# A minibinder along the strands of an S1 domain

The starting design was a 71-residue minibinder directed at a sequence from an S1 RNA-binding domain-containing protein of Francisella tularensis.

Target sequence: LMKKINNFEREKSARFYQNKIGDIFYGEIKRATYEILVVDLGNNAEGILPKKDLIARERYRVGDKIRACVEAVESDESGKPNTIML

Starting binder: SPVRVKVRTPRAAPARHLPEVLPILRRRGIDIDPAVSAADVSERDLDAFLDAYRQYVRRRRASGGGASARQ

Co-folded model of the target and the binder:
């Protein structure tokens, strides 16, 4: 039951962001790897920001709040995106 | 597990679609010099570009992404 509720919330969130490509959201950087910054967008979503896509003066740390422009909603690695992506 | 959304910073987004978005800006009477670096674009011009970029994206989705995406 809880898995069905969580999957519904992810599907709802995915559809929300698919309609927001080009829009800007505030988010907080919650972790960083060598290659990416992970931005908490709320709404059961996280932003994946490749470090190679930053412009040269942009330096960010975990805890920083940034503006993030949505480019795409990514498919879940473990499975299919919801029915919309089939 | 959260939905993963690929994002860019607002100043980085313009570079990807500048050729497609400039005609929209010009029709609106907005002349953004494509030689200006993303770091030096004014906030006003950046806002105008991002608004035109959203229009470009919506048109591209409406055309189905196939035959005439670059017209």
């Amino acid at each position: 039951l809880m898995k069905k509720i969580n999957n519904f919330e992810r599907e709802k969130s995915a559809r929300f962001y698919q309609n927001k490509i080009g829009d800007i959201f505030y988010g907080e950087i919650k972790r960083a790897t060598y290659e990416i910054l992970v931005v908490d967008l709320g709404n059961n979503a996280e932003g994946i920001l490749p470090k190679k896509d930053l412009i040269a003066r942009e330096r960010y740390r975990v805890g920083d709040k940034i503006r993030a422009c949505v480019e795409a909603v990514e498919s879940d690695e473990s499975g299919k995106p919801n029915t919309i992506m089939l | 597990s959260p939905v993963r959304v690929k994002v860019r910073t607002p100043r980085a987004a313009p570079a990807r679609h500048l050729p497609e978005v400039l005609p929209i800006l010009r029709r609106r009477g907005i002349d953004i010099d494509p030689a200006v670096s993303a770091a030096d674009v004014s906030e006003r011009d950046l806002d105008a570009f991002l608004d035109a970029y959203r229009q470009y994206v919506r048109r591209r989705r409406a055309s189905g992404g196939g035959a005439s995406a670059r017209q």

Binder residues 3 to 8 formed a strand that hydrogen-bonded to the target's backbone on both sides, around Glu46 and Ile48 and around Cys69 to Glu74. The binder's Val3, Val5 and Val7 lay against largely nonpolar surface, and its Arg8 formed salt bridges with target Asp53 and Glu71. Its first helix touched target Ile24, Ile55 and Cys69, while its second ran past target residues 21 to 24.

All structures and outcomes here came from computation, with no affinity measured. Every swap was made in the binder, and each variant was compared with the parent sequence, the best design up to that point.

## Glycine in place of Ser1, leucine in place of Val5, arginine in place of Gly64

These swaps likely made the binder neither tighter nor looser than the parent sequence, which was kept. In the strand, Leu5 retained valine's contacts with target Tyr17, Leu41 and Val70 and also reached Val73. Gly1 hydrogen-bonded to target Arg10 through its backbone, and position 64 had no lasting contact before or after.

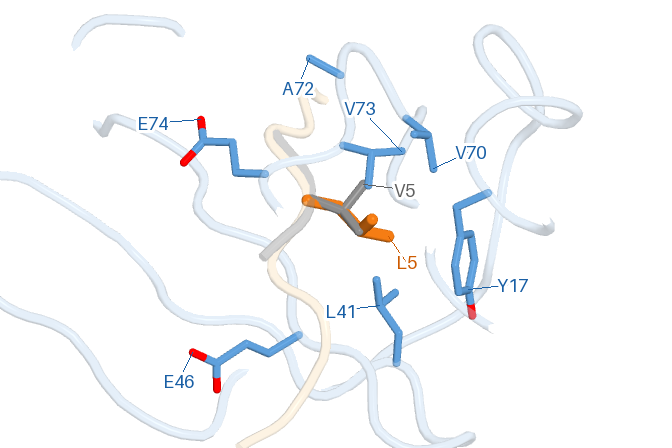
Leucine (orange) in place of Val5 (gray), with target residues (blue) including Tyr17, Leu41, Val70 and Val73. Dashes in these pictures mark polar contacts in a single prediction; the description keeps to bonds found in a majority of the models.

## Aspartate in place of Glu43, threonine in place of Arg54

The predicted outcome for these second-helix swaps was a loss against the parent sequence. Arg54 had formed a salt bridge with target Asp23 and a hydrogen bond to the backbone of Gly22, and short, uncharged threonine kept neither. This seemed the likelier cause, since Glu43 had only grazed target Arg67.

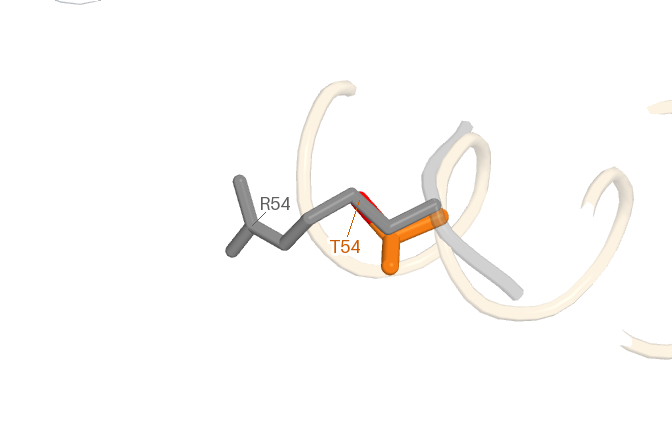
Threonine in place of Arg54, with the old binder overlaid on the new pose and no target residue near enough to show.

## Lysine in place of Arg16, methionine in place of Glu43, phenylalanine in place of Arg54

This variant's predicted affinity decreased. Phe54 settled against target Ile24, Phe25, Tyr26 and Arg67, while Lys16 took over the salt bridge to target Asp23 and Met43 brushed target Arg57. However, the binder's Tyr53 and Val57 left target Gly22 and Ile21, suggesting that the new packing came with a less favorable helix position.

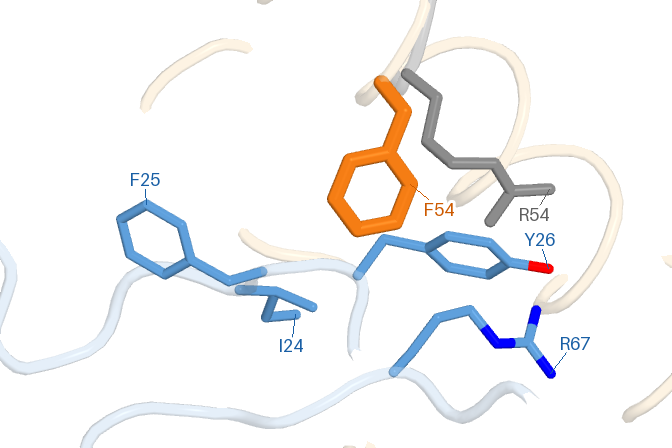
Phenylalanine in place of Arg54 beside target Ile24, Phe25, Tyr26 and Arg67, with the old binder overlaid on the new pose.

## Valine in place of Arg4, leucine in place of Val5, histidine in place of Lys6, arginine in place of Gly64

These swaps likely made the binder tighter, and the variant became the parent sequence. Val4 gave up a salt bridge to target Glu74 but packed against it and Ile48, while His6 added a side-chain hydrogen bond to Glu74. Leu5 again reached target Val73, and Arg64 stayed clear of the target.

Leu5 and Arg64 had earlier brought no gain alongside Gly1, which pointed toward positions 4 and 6 without isolating either. Valine's preference for strands may have helped.

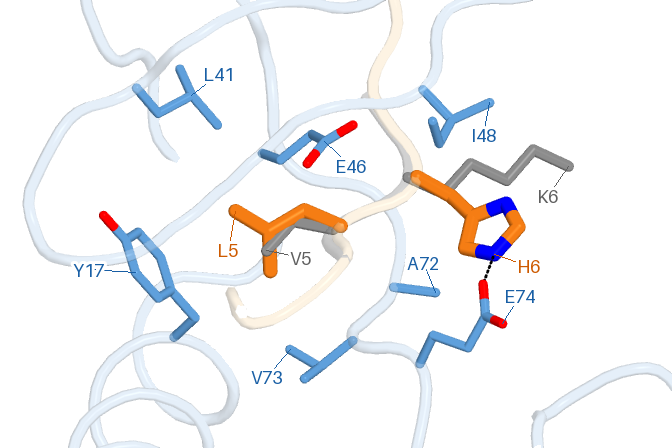
Leucine in place of Val5 and histidine in place of Lys6, near target Tyr17, Leu41, Val73 and Glu74.

## Phenylalanine in place of Leu5, serine in place of Asp40, threonine in place of Arg54

The predicted outcome was a large loss, and no reliable bound arrangement emerged. Leu5 had fitted among target Tyr17, Leu41 and Val73, where a rigid ring may have been too bulky. The variant also removed Arg54 from target Gly22 and Asp23, and the loop residue Asp40 from the fringe of target Arg57, so the cause remained uncertain.

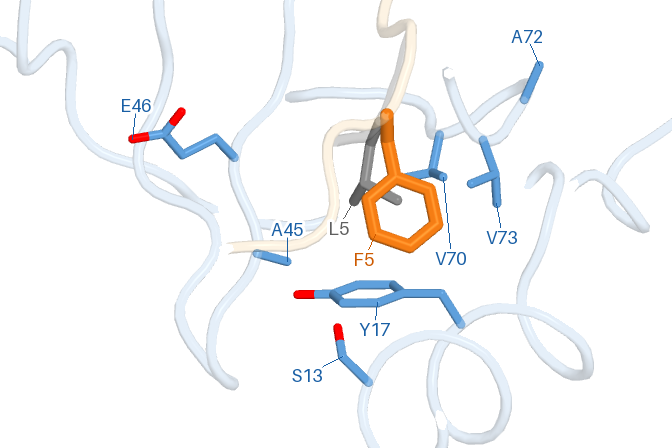
Phenylalanine in place of Leu5, near target Tyr17, Val70 and Val73.

## Valine in place of Thr9, glutamine in place of Arg16, leucine in place of Tyr53

Predicted affinity fell sharply, and the binder could not be placed with confidence. Thr9, just beyond the strand, had hydrogen-bonded to target Glu58, and Tyr53 to target Glu71. Both replacements lacked a hydroxyl group, a plausible cost beside these carboxylates. Arg16 had held no persistent contact.

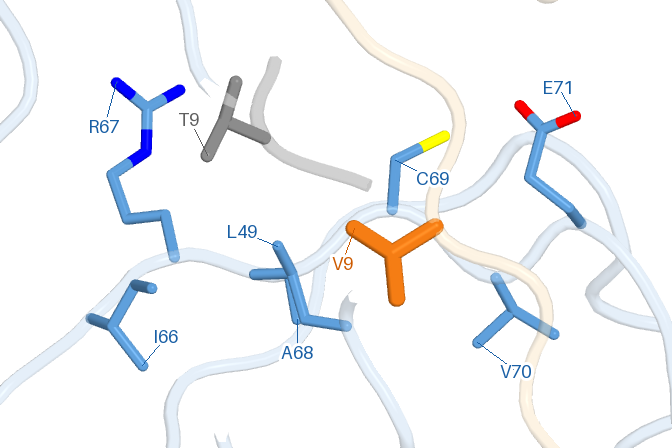
Valine in place of Thr9, overlaid on the earlier pose near target Leu49, Ile66 and Arg67.

## Isoleucine in place of Arg11, leucine in place of Arg61

This pair likely made the binder looser than the parent sequence. In the first helix, Ile11 packed against target Ile55 as arginine had. In the second, Leu61 could not replace arginine's hydrogen bond to the backbone of target Gln18 and merely skimmed Ile21, making it the more evident suspect.

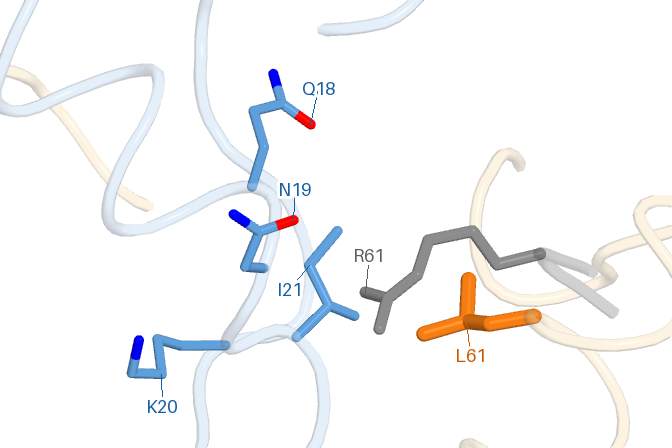
Leucine in place of Arg61, near target Gln18, Asn19 and Ile21.

## Glycine in place of Ser1, asparagine in place of Tyr53, aspartate in place of Arg54, lysine in place of Arg58

The computed outcome for this set was a loss. Asp54 brought a negative charge close to target Asp23, probably causing repulsion. Asn53 lost tyrosine's packing on target Cys69 and its hydrogen bond to Glu71. Gly1 no longer bonded to target Arg10, and Lys58 lost a faint contact with Asp23.

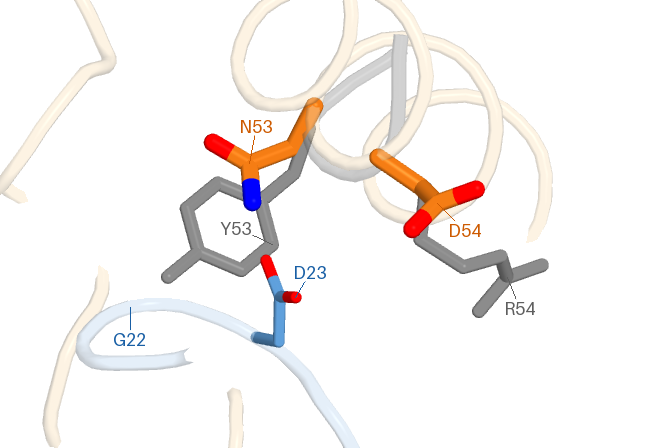
Aspartate in place of Arg54 and asparagine in place of Tyr53 near target Gly22 and Asp23, with the old binder overlaid on the new pose.

## Arginine in place of Leu5, isoleucine in place of Val7, glutamine in place of Leu50

This variant's predicted affinity dropped steeply, leaving no dependable model of the complex. Arg5 put a charge where leucine had met nonpolar side chains, likely a costly burial. Ile7 may also have crowded valine's site among target Gly47, Leu49, Ala68 and Val70. Leu50 had been only lightly against target Ile24.

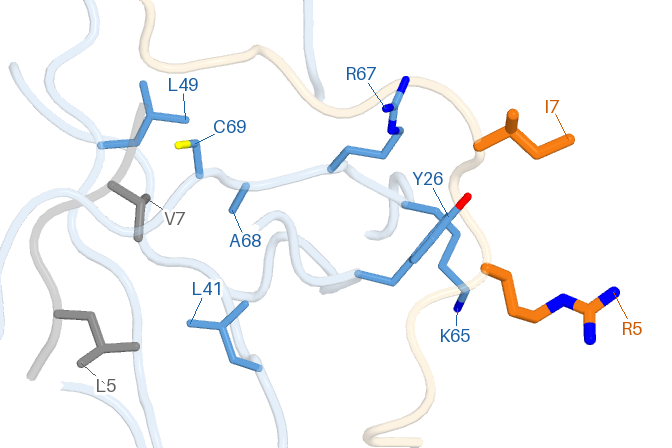
Isoleucine in place of Val7 and arginine in place of Leu5, overlaid on the earlier pose near target Leu41, Leu49 and Ala68.

## Threonine in place of Pro2, lysine in place of Tyr53

These swaps likely left binding about as tight as in the parent sequence, which stayed unchanged. Thr2 covered target Asn44, Ala45 and Glu46 just as proline had. Lys53 replaced tyrosine's hydrogen bond to target Glu71 with a salt bridge, although the binder's Arg8 lost its own bridge there. The exchanges may have balanced.

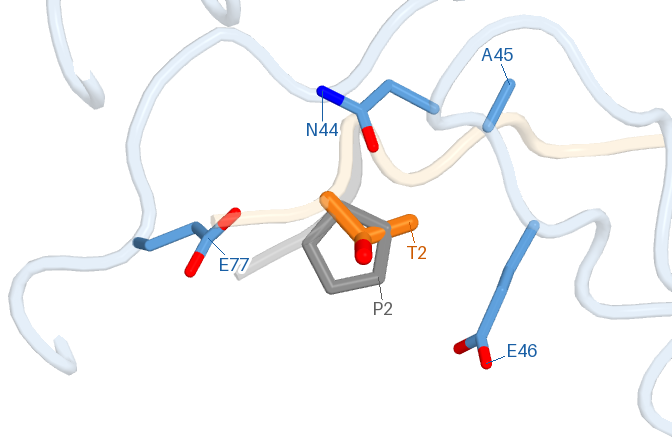
Threonine in place of Pro2, beside target Asn44, Ala45 and Glu46.

## Glycine in place of Arg16, glutamate in place of Ala39, alanine in place of Arg54

Against the parent sequence, the predicted result was a loss. In the loop, Glu39 added contacts with target Ile55 and Ala56. Ala54, however, left target Gly22 and Asp23 for Ile24, and the binder's Thr9 parted from target Glu58. Position 16 remained out of contact, though glycine may have destabilized its helix.

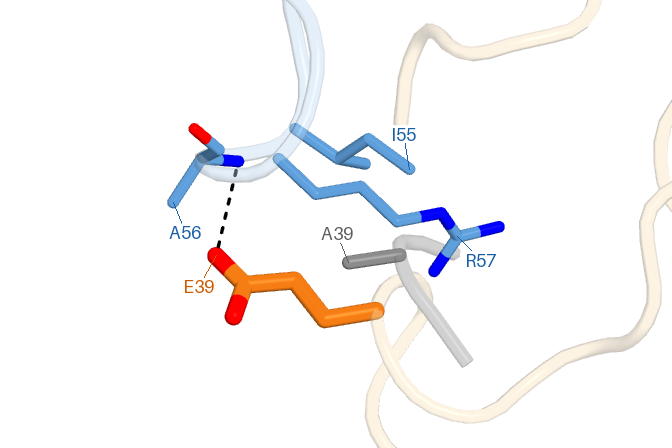
Glutamate in place of Ala39 beside target Ile55, Ala56 and Arg57, with the old binder overlaid on the new pose.

## Leucine in place of Val4, tyrosine in place of His6, serine in place of Ala39, methionine in place of Arg54

Predicted affinity decreased greatly. Leu4 kept valine's contacts, and Ser39 kept a backbone hydrogen bond to target Arg57. Tyr6 spread across target Ile48, Ala72 and Ile84 but lost histidine's hydrogen bond to Glu74. Met54 touched target Asp23 without complementing its charge, and the binder's Arg8 and Tyr53 lost their bonds to target Glu71. The added packing apparently did not repay these polar losses.

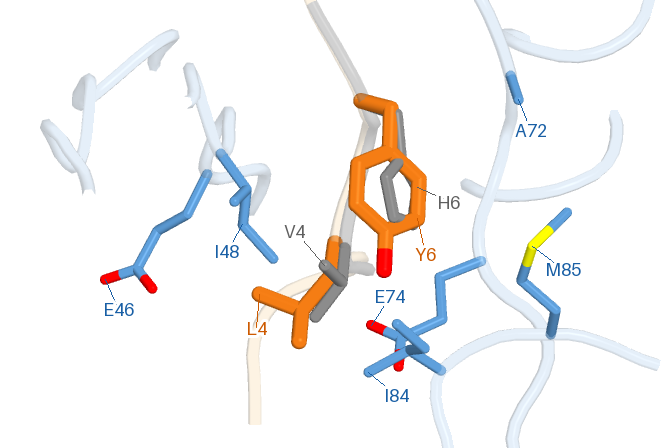
Tyrosine in place of His6 and leucine in place of Val4, near target Ile48, Ala72, Glu74 and Ile84.

## Valine in place of Ala13, glutamate in place of Arg27

These first-helix swaps likely made the binder tighter, and both entered the parent sequence. Val13 rested on target Cys69 as alanine had, and its extra methyl groups may have filled that space better. Position 27 had no lasting target contact with either residue, but an indirect effect of the charge reversal could not be excluded.

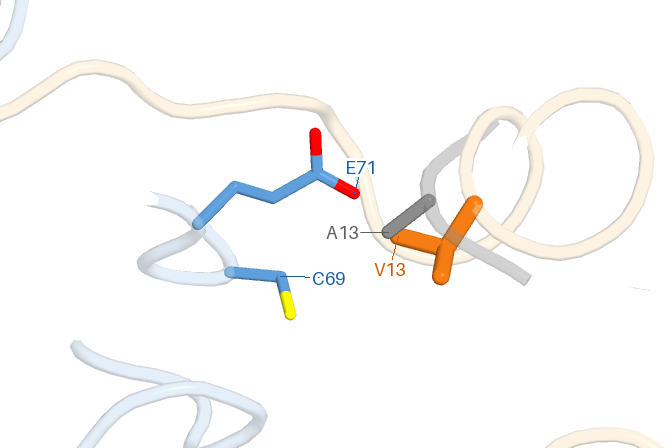
Valine in place of Ala13, near target Cys69 and Glu71.

## Glycine in place of Ser1, valine in place of Leu5, lysine in place of His6, alanine in place of Val13

The predicted outcome was a large loss. The swaps at 5, 6 and 13 restored starting residues, and each surrendered a contact: Val5 fell short of target Val73, Lys6 lacked the hydrogen bond to Glu74, and Ala13 left Cys69. Gly1 brushed target Arg10 and Asn44 as serine had. The result supported Leu5, His6 and Val13 as a group.

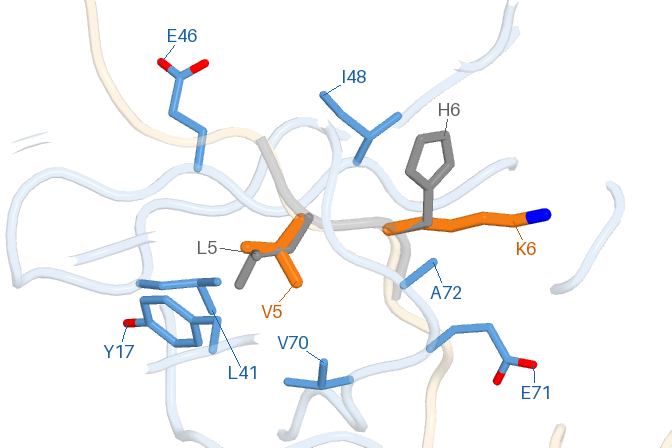
Valine in place of Leu5 and lysine in place of His6, near target Tyr17, Leu41, Glu71 and Ala72.

## Threonine in place of Ser1, leucine in place of Val3, lysine in place of Val7

This variant's computed affinity fell far below that of the parent sequence, and its position on the target was unresolved. Lysine was probably too long and too polar for Val7's nonpolar site. Leucine may also have crowded target Ser13, Ala14 and Tyr17, against which Val3 had rested. Ser1 had made only slight contact.

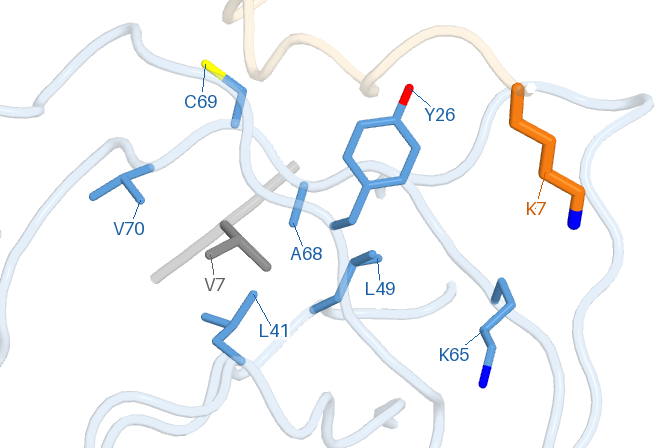
Lysine in place of Val7, overlaid on the earlier pose near target Leu41, Leu49, Ala68 and Val70.

## Phenylalanine in place of Leu5, tyrosine in place of Thr9

These swaps likely made the binder much looser, with no trustworthy bound structure. Phenylalanine at position 5 again accompanied a large loss, consistent with limited room. Tyrosine could equally have disrupted the site where compact Thr9 had met target Glu58 and Ile66.

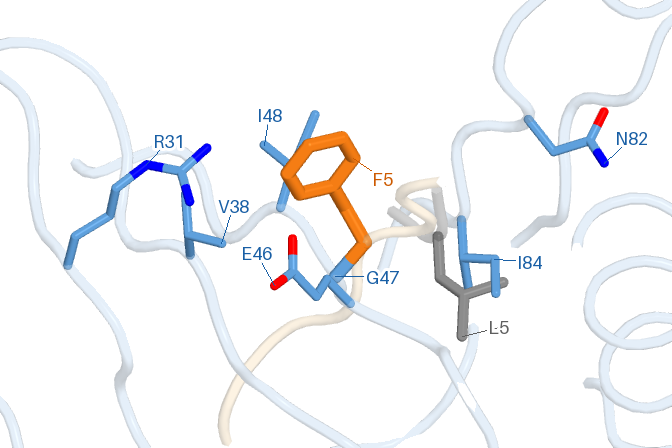
Phenylalanine in place of Leu5, with target residues including Val38, Glu46, Ile48 and Ile84.

## Glycine in place of Ser1, tyrosine in place of Pro14, serine in place of Ala69

The predicted outcome was a gain, and all three swaps were kept. Gly1 made a backbone hydrogen bond to target Arg10, and the binder's Tyr53 regained contacts with target Cys69 and Glu71. Neither Tyr14 nor Ser69 had lasting target contact. Removing proline may have relaxed the first helix, but Gly1 had also appeared in variants that did not improve, and the contacts did not settle the cause.

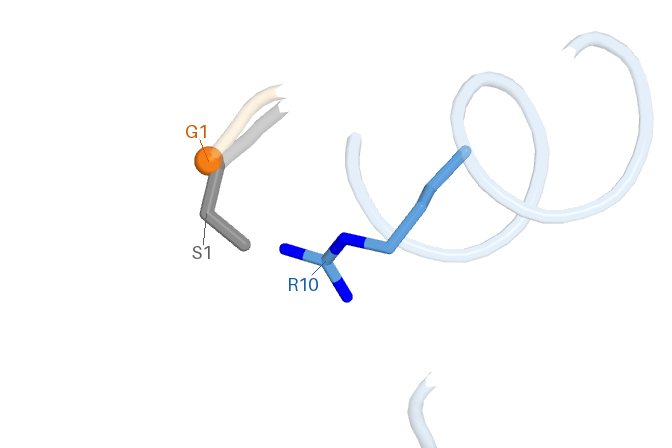
Glycine in place of Ser1, beside target Arg10.

## What the target wants from a binder

This last variant was the best overall, with a confidently modelled interface and predicted binding far better than at the start. It carried Gly1, Val4, Leu5, His6, Val13, Tyr14, Glu27, Arg64 and Ser69 as its changes.

Final binder: GPVVLHVRTPRAVYARHLPEVLPILRERGIDIDPAVSAADVSERDLDAFLDAYRQYVRRRRASRGGASSRQ

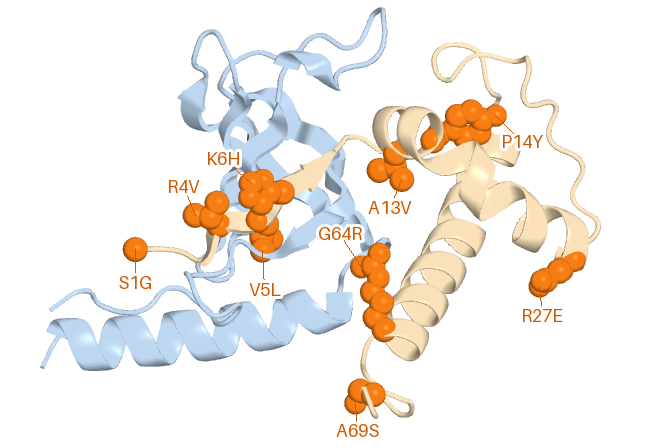
The final complex, with the target pale blue, the binder pale orange and side chains that differ from the start as orange spheres.

The predictions favored a binder strand paired with the target's backbone and anchored by modest aliphatic side chains: valine at 3 and 7, and leucine at 5 reaching target Val73. Between them, they favored Val4 against target Ile48 and His6 hydrogen-bonded to Glu74. Beyond the strand, Val13 suited target Cys69.

Around this core, the favored designs answered the target's acidic residues with positive charges or hydrogen-bond donors: binder Arg8 for Asp53 and Glu71, Thr9 for Glu58, tyrosine or possibly lysine at 53 for Glu71, and Arg54 for Asp23. Binder Arg61 supplied a hydrogen bond to the backbone of target Gln18.

The predictions disfavored variants with an aromatic ring at 5, a charge at 5 or 7, or any tested replacement of Thr9 or Arg54. Because swaps always came in combination, these remained inferences, best supported where the same pattern recurred.